Reshaping a minibinder against a bacterial GGDEF domain

The surface this binder covers, on a bacterial GGDEF domain-containing protein, consists of a short exposed strand, the loops at either end of it and the neighbouring helices. It offers free backbone groups, nonpolar side chains and scattered charges. All structures and outcomes here are model predictions, so experiments might show different effects on binding.

Target sequence: MSFVRAGESPDVRLSSRGGAWIVDTVVFRPLVEMEIHKAQRLRYSVSLLCIATNGRAHEMHQDAAASLLAERITPLLRSTDALAHWERSTLALLLVDAEVMNLPSIVDRLTTRLEILRWSAGGACYPKTTAHPEELFHQAQDLMMQAEKDGGNRLYLPS

Starting binder, 63 residues: MATLTYRINGVPVRARIRSIRRIRIAGRDFMVVQYDREVRGRVTLVNAVMSLEKAEALRRALA

At the start, the binder's fourth strand runs along the target's strand, with binder Leu45, Asn47 and Val49 forming backbone hydrogen bonds to target Ala20, Ile22 and Asp24. Binder Arg37 and Lys54 make salt bridges with target Glu71 and Asp24, respectively. Each design is compared with the current lead, initially this starting binder.

I23V with Q34E likely makes a looser binder than the current lead. Binder Ile23, in the second strand, has no lasting contact, and Gln34, in the third, only grazes target Arg17 and Gly18. The variant cannot be placed reliably, and these sparse contacts do not explain the loss.

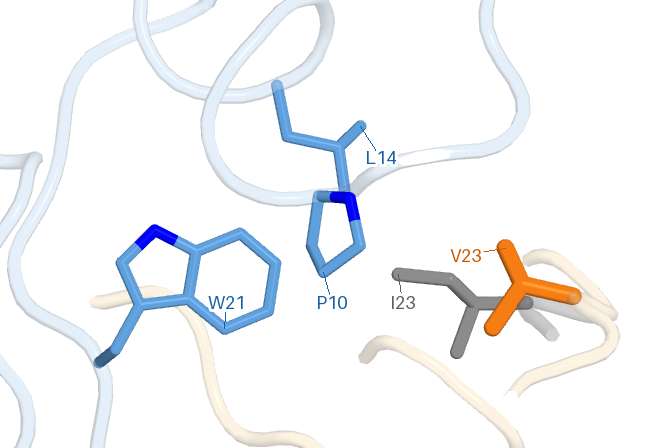
I23V on the earlier pose near target Pro10, Leu14 and Trp21, with the old side chain gray, the new one orange and target residues blue. The close-ups each come from a single predicted structure, whose polar contacts are dashed; the text counts only contacts that most of the models share.

With I23V, Q34E and V49I, predicted binding is impaired. Binder Val49 lies against target Trp21, Val23 and Val27, and isoleucine keeps its branched, nonpolar character. The pose is again uncertain, so the extra carbon does not rescue the other two substitutions.

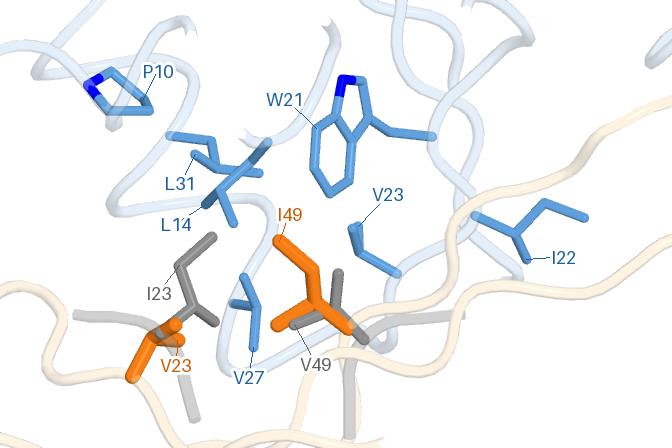
V49I and I23V with target Leu14, Trp21, Val23 and Val27.

Under R24E, L45W and K54R, the interface is expected to weaken. Binder Arg24 has no steady partner, but Leu45 rests on target Gly19 and Lys54, in the binder's helix, pairs with target Asp24. No dependable pose emerges. A bulky indole or a reshaped salt bridge could be responsible, as could the charge reversal.

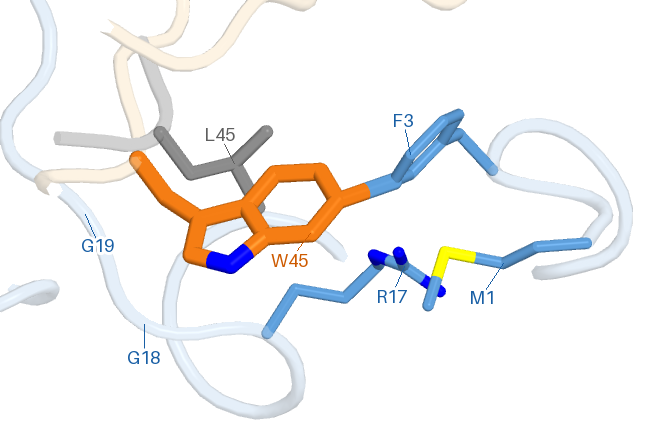
L45W beside target Arg17, Gly18 and Gly19.

For N47R with V49I, the prediction is binding about level with the current lead. Binder Asn47 touches target Trp21 and hydrogen-bonds to the backbone of Gly18. Arginine offers a longer reach, but the variant's placement is too uncertain to show its contacts. The lead stays.

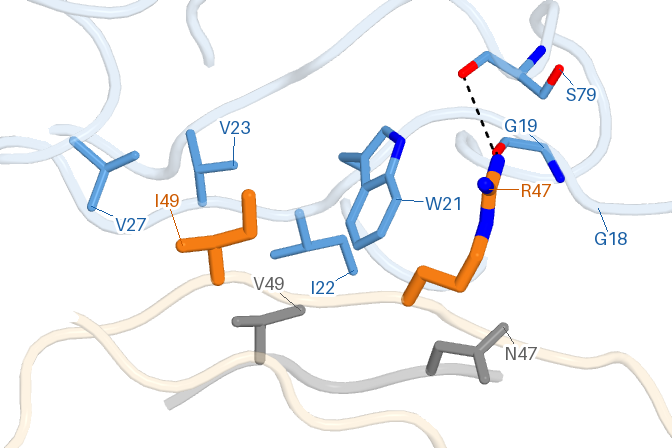
V49I and N47R with target Gly18, Trp21, Val23, Val27 and Ser79.

V13I with F30L probably loosens binding. Binder Val13 makes no regular contact, whereas Phe30, in the third strand, covers target Val26 and Val27. Leucine may cover them less well than a flat ring, although no trustworthy pose confirms this.

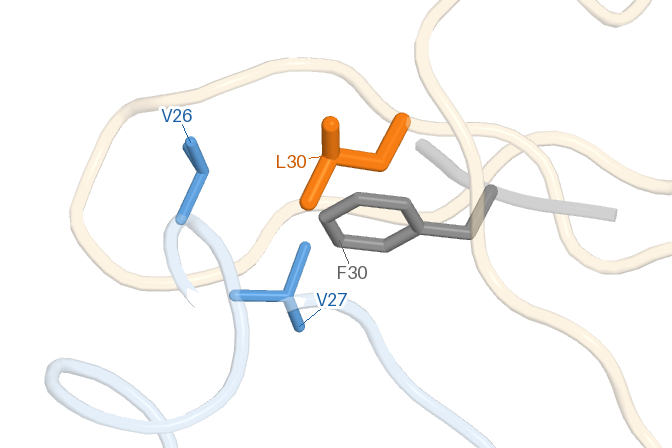
F30L beside target Val26 and Val27.

Modelled binding suffers under A26I and N47F. Binder Ala26, in a loop, only brushes target Pro30 and Met34. Phenylalanine at binder position 47 cannot make the side-chain hydrogen bond that asparagine offers target Gly18, which may matter, but the new arrangement is unresolved.

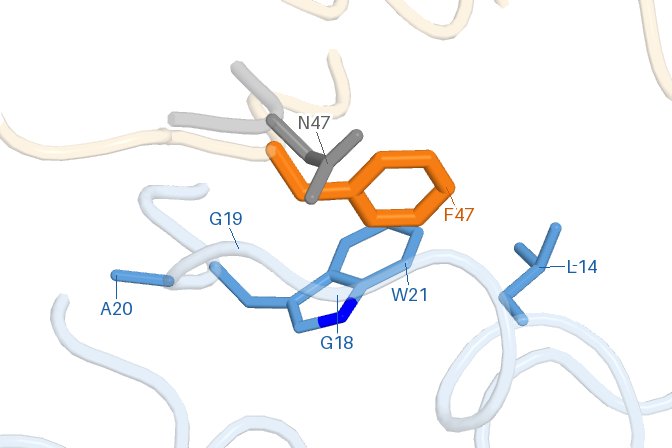
N47F on the earlier pose near target Gly18, Gly19, Ala20 and Trp21.

V13R, R24K and L45N are predicted to weaken the interface. Binder positions 13 and 24 have no stable contacts to lose, while L45N puts a polar amide where leucine meets target Gly19. Losing that nonpolar cover is a plausible cost, though the pose is unclear.

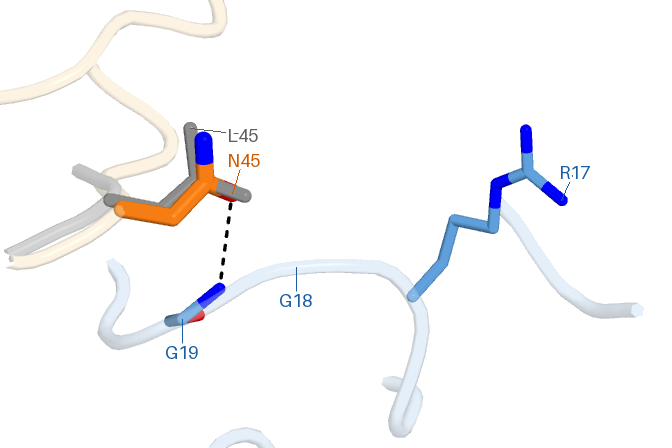
L45N beside target Arg17, Gly18 and Gly19.

For R37S with V49I, the prediction is improved binding. Binder Ser37, in the third strand, replaces arginine's salt bridge to target Glu71 with a hydrogen bond, and Ile49 keeps valine's contacts. The binder shifts, so its Tyr35 also bonds to Glu71 and its Ser51 makes a backbone hydrogen bond with target Asp24. Binder Ile8 leaves Glu71, and Leu45 leaves target Gly19 and Ala20. The shorter serine may let the binder settle differently, but neither substitution is tested alone. Both enter the current lead.

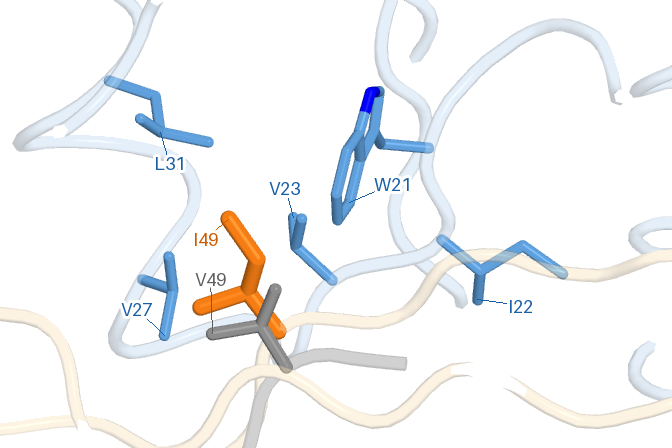
V49I among target Trp21, Ile22, Val23, Val27 and Leu31.

A15K with N47R likely gives a tighter binder. Binder Ala15, in the second strand, has no steady contact, but lysine reaches target Glu71 and forms a salt bridge. Binder Arg47 retains asparagine's contact with target Trp21 and backbone pairing with Ile22. The pose moves and binder Ser51 loses its bond to target Asp24. The new charge pair is a reasonable explanation for the gain, and both substitutions are carried forward.

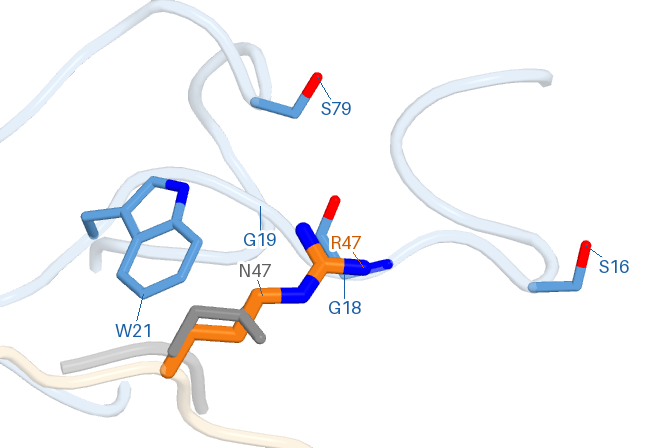
N47R with target Ser16, Gly18, Gly19, Trp21 and Ser79.

Predicted binding is severely impaired under Y35L and K54R. Binder Tyr35 both leans on target Glu71 and hydrogen-bonds to it, and leucine has no hydroxyl for that bond. Arginine keeps the charge of binder Lys54 but may fit target Asp24 differently. With no credible pose, the two effects cannot be separated.

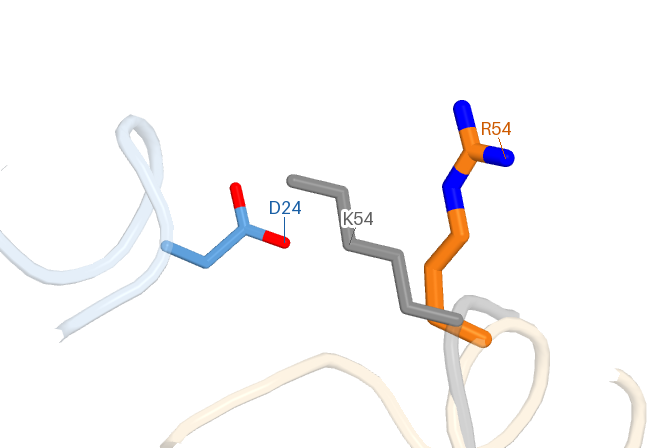
K54R on the earlier pose beside target Asp24.

Under I49F and S51K, the interface is expected to become far weaker. Binder Ile49 sits against target Trp21, Val23 and Val27, and loop residue Ser51 skims Asp24. The variant is modelled on another surface, with Phe49 against target Pro104 and Leu157 and backbone-bonded to Leu155, and Lys51 just reaching Asp108 and Thr112. The ring may be too large for the original site.

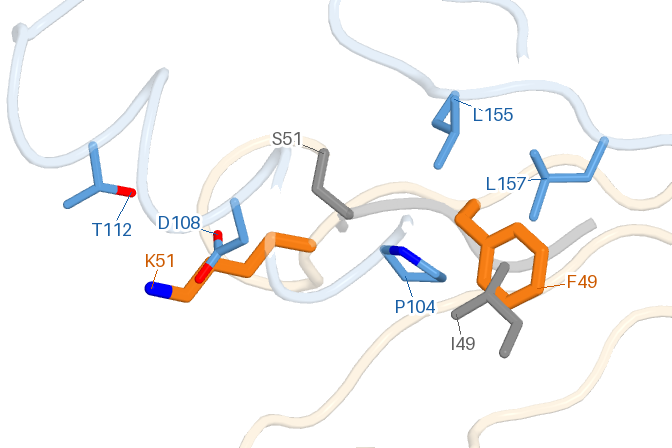
I49F and S51K, with the old binder laid onto the new pose, near target Pro104, Asp108, Thr112, Leu155 and Leu157.

For I8V, I25V and I49L, computed binding is essentially unchanged. Binder Val8, in the first strand, keeps isoleucine's contacts with target Ala64 and Leu68, and Val25 meets Met34 where isoleucine grazed Val27. Binder Leu49 holds the backbone pairing and target Val23 and Val27 but loses Trp21. As the pose shifts, binder Ala26 and Arg28 gain target Met34 and Pro30, while binder Phe30 loses Val26. Gains and losses seem to cancel, and the lead stays.

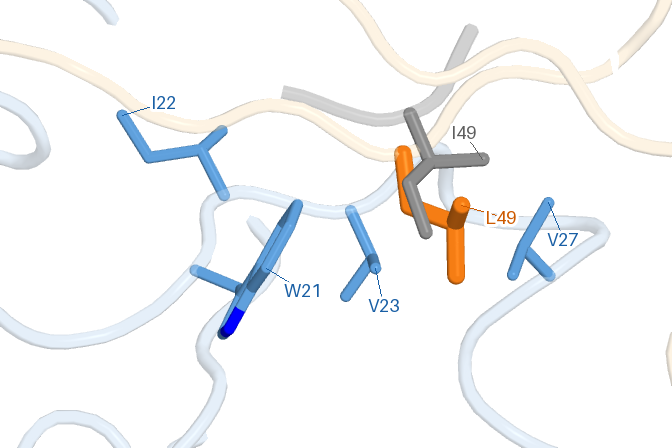
I49L with target Trp21, Ile22, Val23 and Val27.

F30W, Y35L and M50Y likely make a much looser binder. They enlarge the ring over target Val26 and Val27, remove the hydroxyl bonded to Glu71, and add bulk where binder Met50 hardly reaches Asp24. No pose is reliable. This second large loss involving Y35L suggests that the tyrosine matters, without proving it.

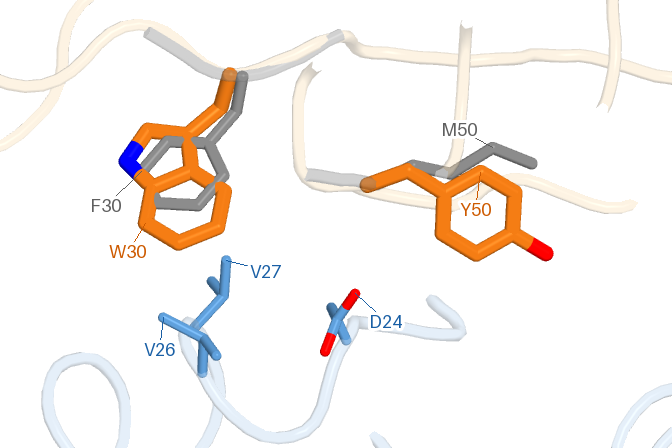
F30W and M50Y on the earlier pose near target Asp24, Val26 and Val27.

With I8V, I25V and R28Q, predicted binding improves. Binder Val8 still meets target Ala64 and Leu68, Val25 has no persistent contact, and Gln28, like the arginine before it, only brushes target Val26. A shift brings binder Phe30 against target Asp24. These contacts explain little. The same valines gave no gain alongside I49L, so keeping Ile49, removing the charge at position 28, or both may account for the difference. All three substitutions join the current lead.

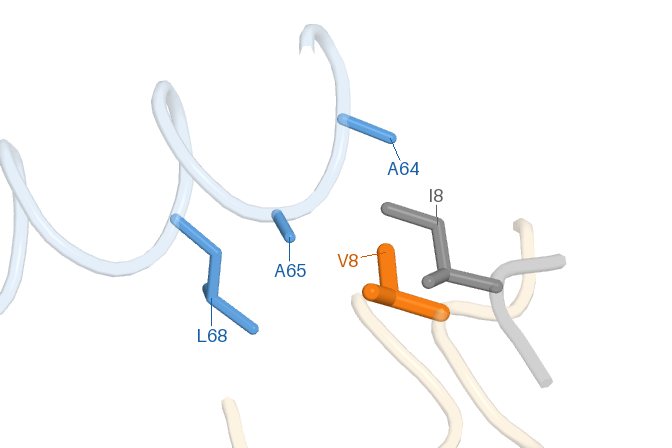
I8V beside target Ala64, Ala65 and Leu68.

V39I, L45Y and I49N are expected to weaken the interface greatly. Binder Val39 and Leu45 have only glancing contacts, with target Leu68 and Thr74, whereas Ile49 is central. An amide facing target Trp21, Val23 and Val27 would give up water without finding good polar partners. That seems the likeliest cause, although the variant has no settled pose.

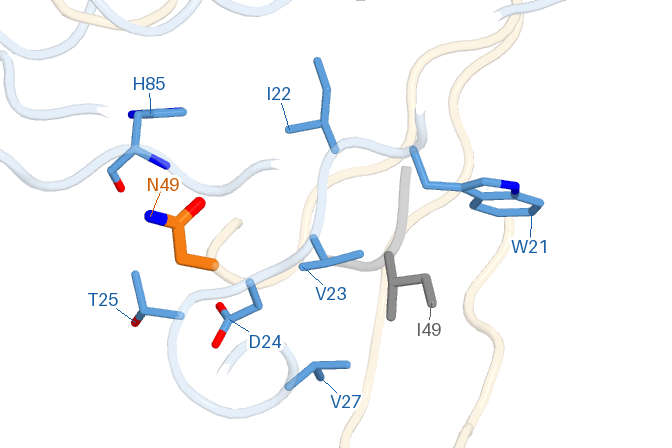
I49N on the earlier pose near target Trp21, Ile22, Val23, Asp24 and Val27.

For K15Y, R18H and A48K, the prediction is weakened binding. Binder Tyr15 touches and hydrogen-bonds to target Glu71, but lysine's salt bridge is gone. Binder position 18 stays out of contact, and Lys48 meets target Ile22 as alanine does. Around target Asp24, binder Ser51 and Lys54 gain bonds while Phe30 withdraws. The loss despite those gains suggests that a positive charge suits position 15.

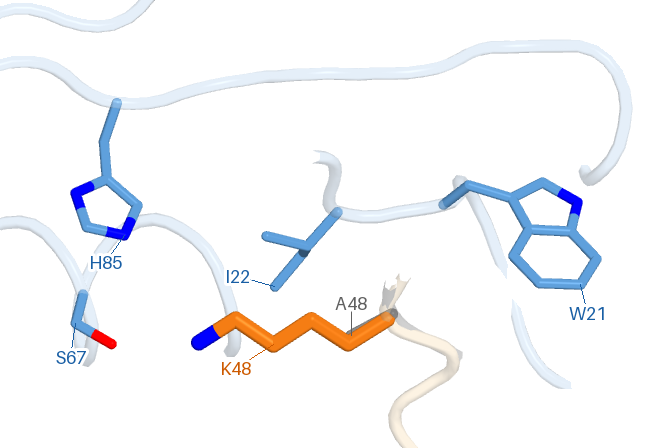
A48K with target Trp21, Ile22, Ser67 and His85.

I23V with A48Y likely leaves the binder neither tighter nor looser. Binder Val23 just reaches target Val4. Binder Tyr48 keeps alanine's contact with target Ile22, adds Val23 and hydrogen-bonds to Asp24. In the shifted pose, binder Arg47 and Ser51 gain hydrogen bonds, but Phe30 leaves target Asp24 and binder Arg42 approaches the like-charged target Arg72. These costs may offset the added contacts, and the lead is retained.

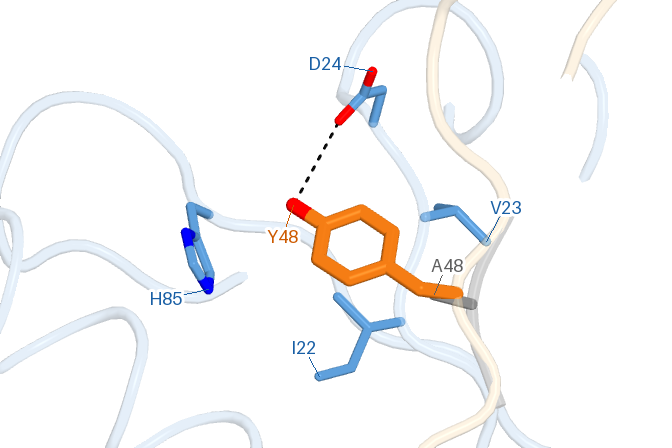
A48Y, with the old binder laid onto the new pose, near target Ile22, Val23, Asp24 and His85.

Modelled binding improves under A2G, V32A and L45F. Binder position 2 stays clear of the target, and Ala32 largely gives up valine's contact with target Trp21. Where leucine only grazes target Thr74, binder Phe45 lies across Ser16, Arg17 and Gly18. The pose shifts, letting binder Arg47 bond to the backbone of target Gly19 and Ser79 and restoring Ser51's bond to Asp24, while binder Phe30 and Ala48 lose contacts. A flat ring plausibly suits this shallow spot, though its effect is not isolated. This becomes the current lead.

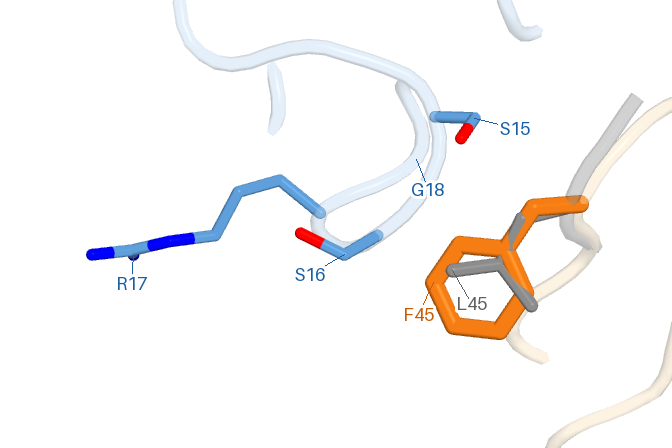
L45F beside target Ser15, Ser16, Arg17 and Gly18.

Under I49N and S51T, the interface is predicted to become far weaker. Threonine adds a branch where binder Ser51 makes its backbone bond with target Asp24, and asparagine again puts a polar group against target Trp21, Val23 and Val27. The pose is indeterminate, but the repeated loss points toward I49N.

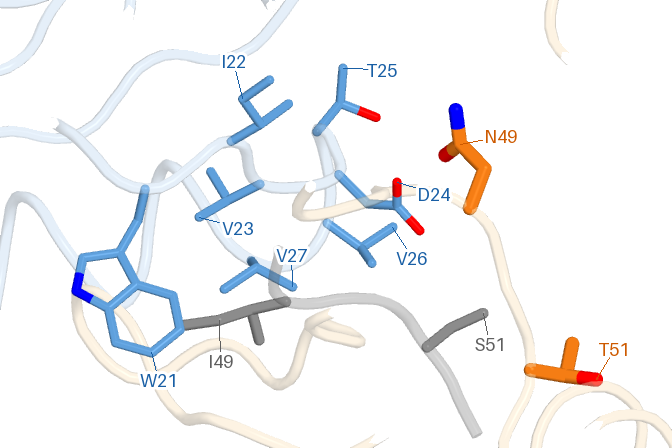
I49N and S51T on the earlier pose near target Trp21, Val23, Asp24 and Val27.

The best design overall carries A2G, I8V, A15K, I25V, R28Q, V32A, R37S, L45F, N47R and V49I. It is predicted to bind far better than the starting binder, with a confidently modelled interface.

Final binder: MGTLTYRVNGVPVRKRIRSIRRIRVAGQDFMAVQYDSEVRGRVTFVRAIMSLEKAEALRRALA

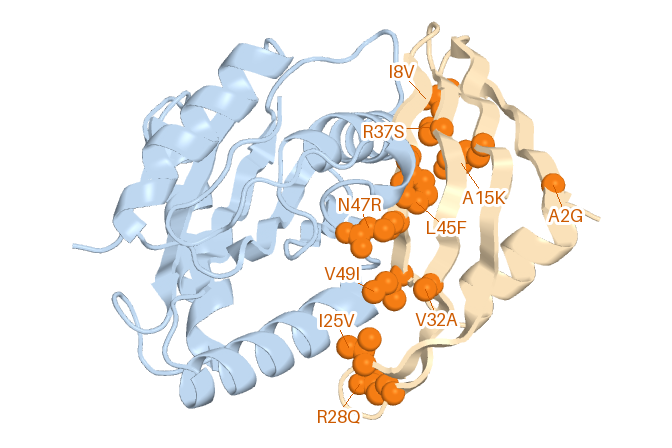
The final complex, with the target pale blue, the binder pale orange and side chains that differ from the start as orange spheres.

For this target, the predictions favor a binder strand paired with the backbone of target Ile22 and Asp24 through binder positions 47 and 49. Position 49 suits a medium aliphatic side chain, such as isoleucine, against target Trp21, Val23 and Val27. Binder Arg47 reaches the backbone of target Arg17, Gly19 and Ser79, and Phe45 covers target Ser16 to Gly18. Small nonpolar side chains serve along the helices, with binder Val8 and Val13 at target Leu68 and Val25 at Pro30, Leu31 and Met34, while binder Phe30 covers target Val27.

The predictions also favor polar partners for the target's acids: binder Lys15, Tyr35 and Ser37 around Glu71, and binder Ser51 and Lys54 at Asp24. They argue against asparagine or phenylalanine at position 49, removing the Tyr35 hydroxyl or the Lys15 charge, and exchanging Phe30 or Lys54 even for similar residues. Since every substitution was tested in combination, each of these preferences remains an inference.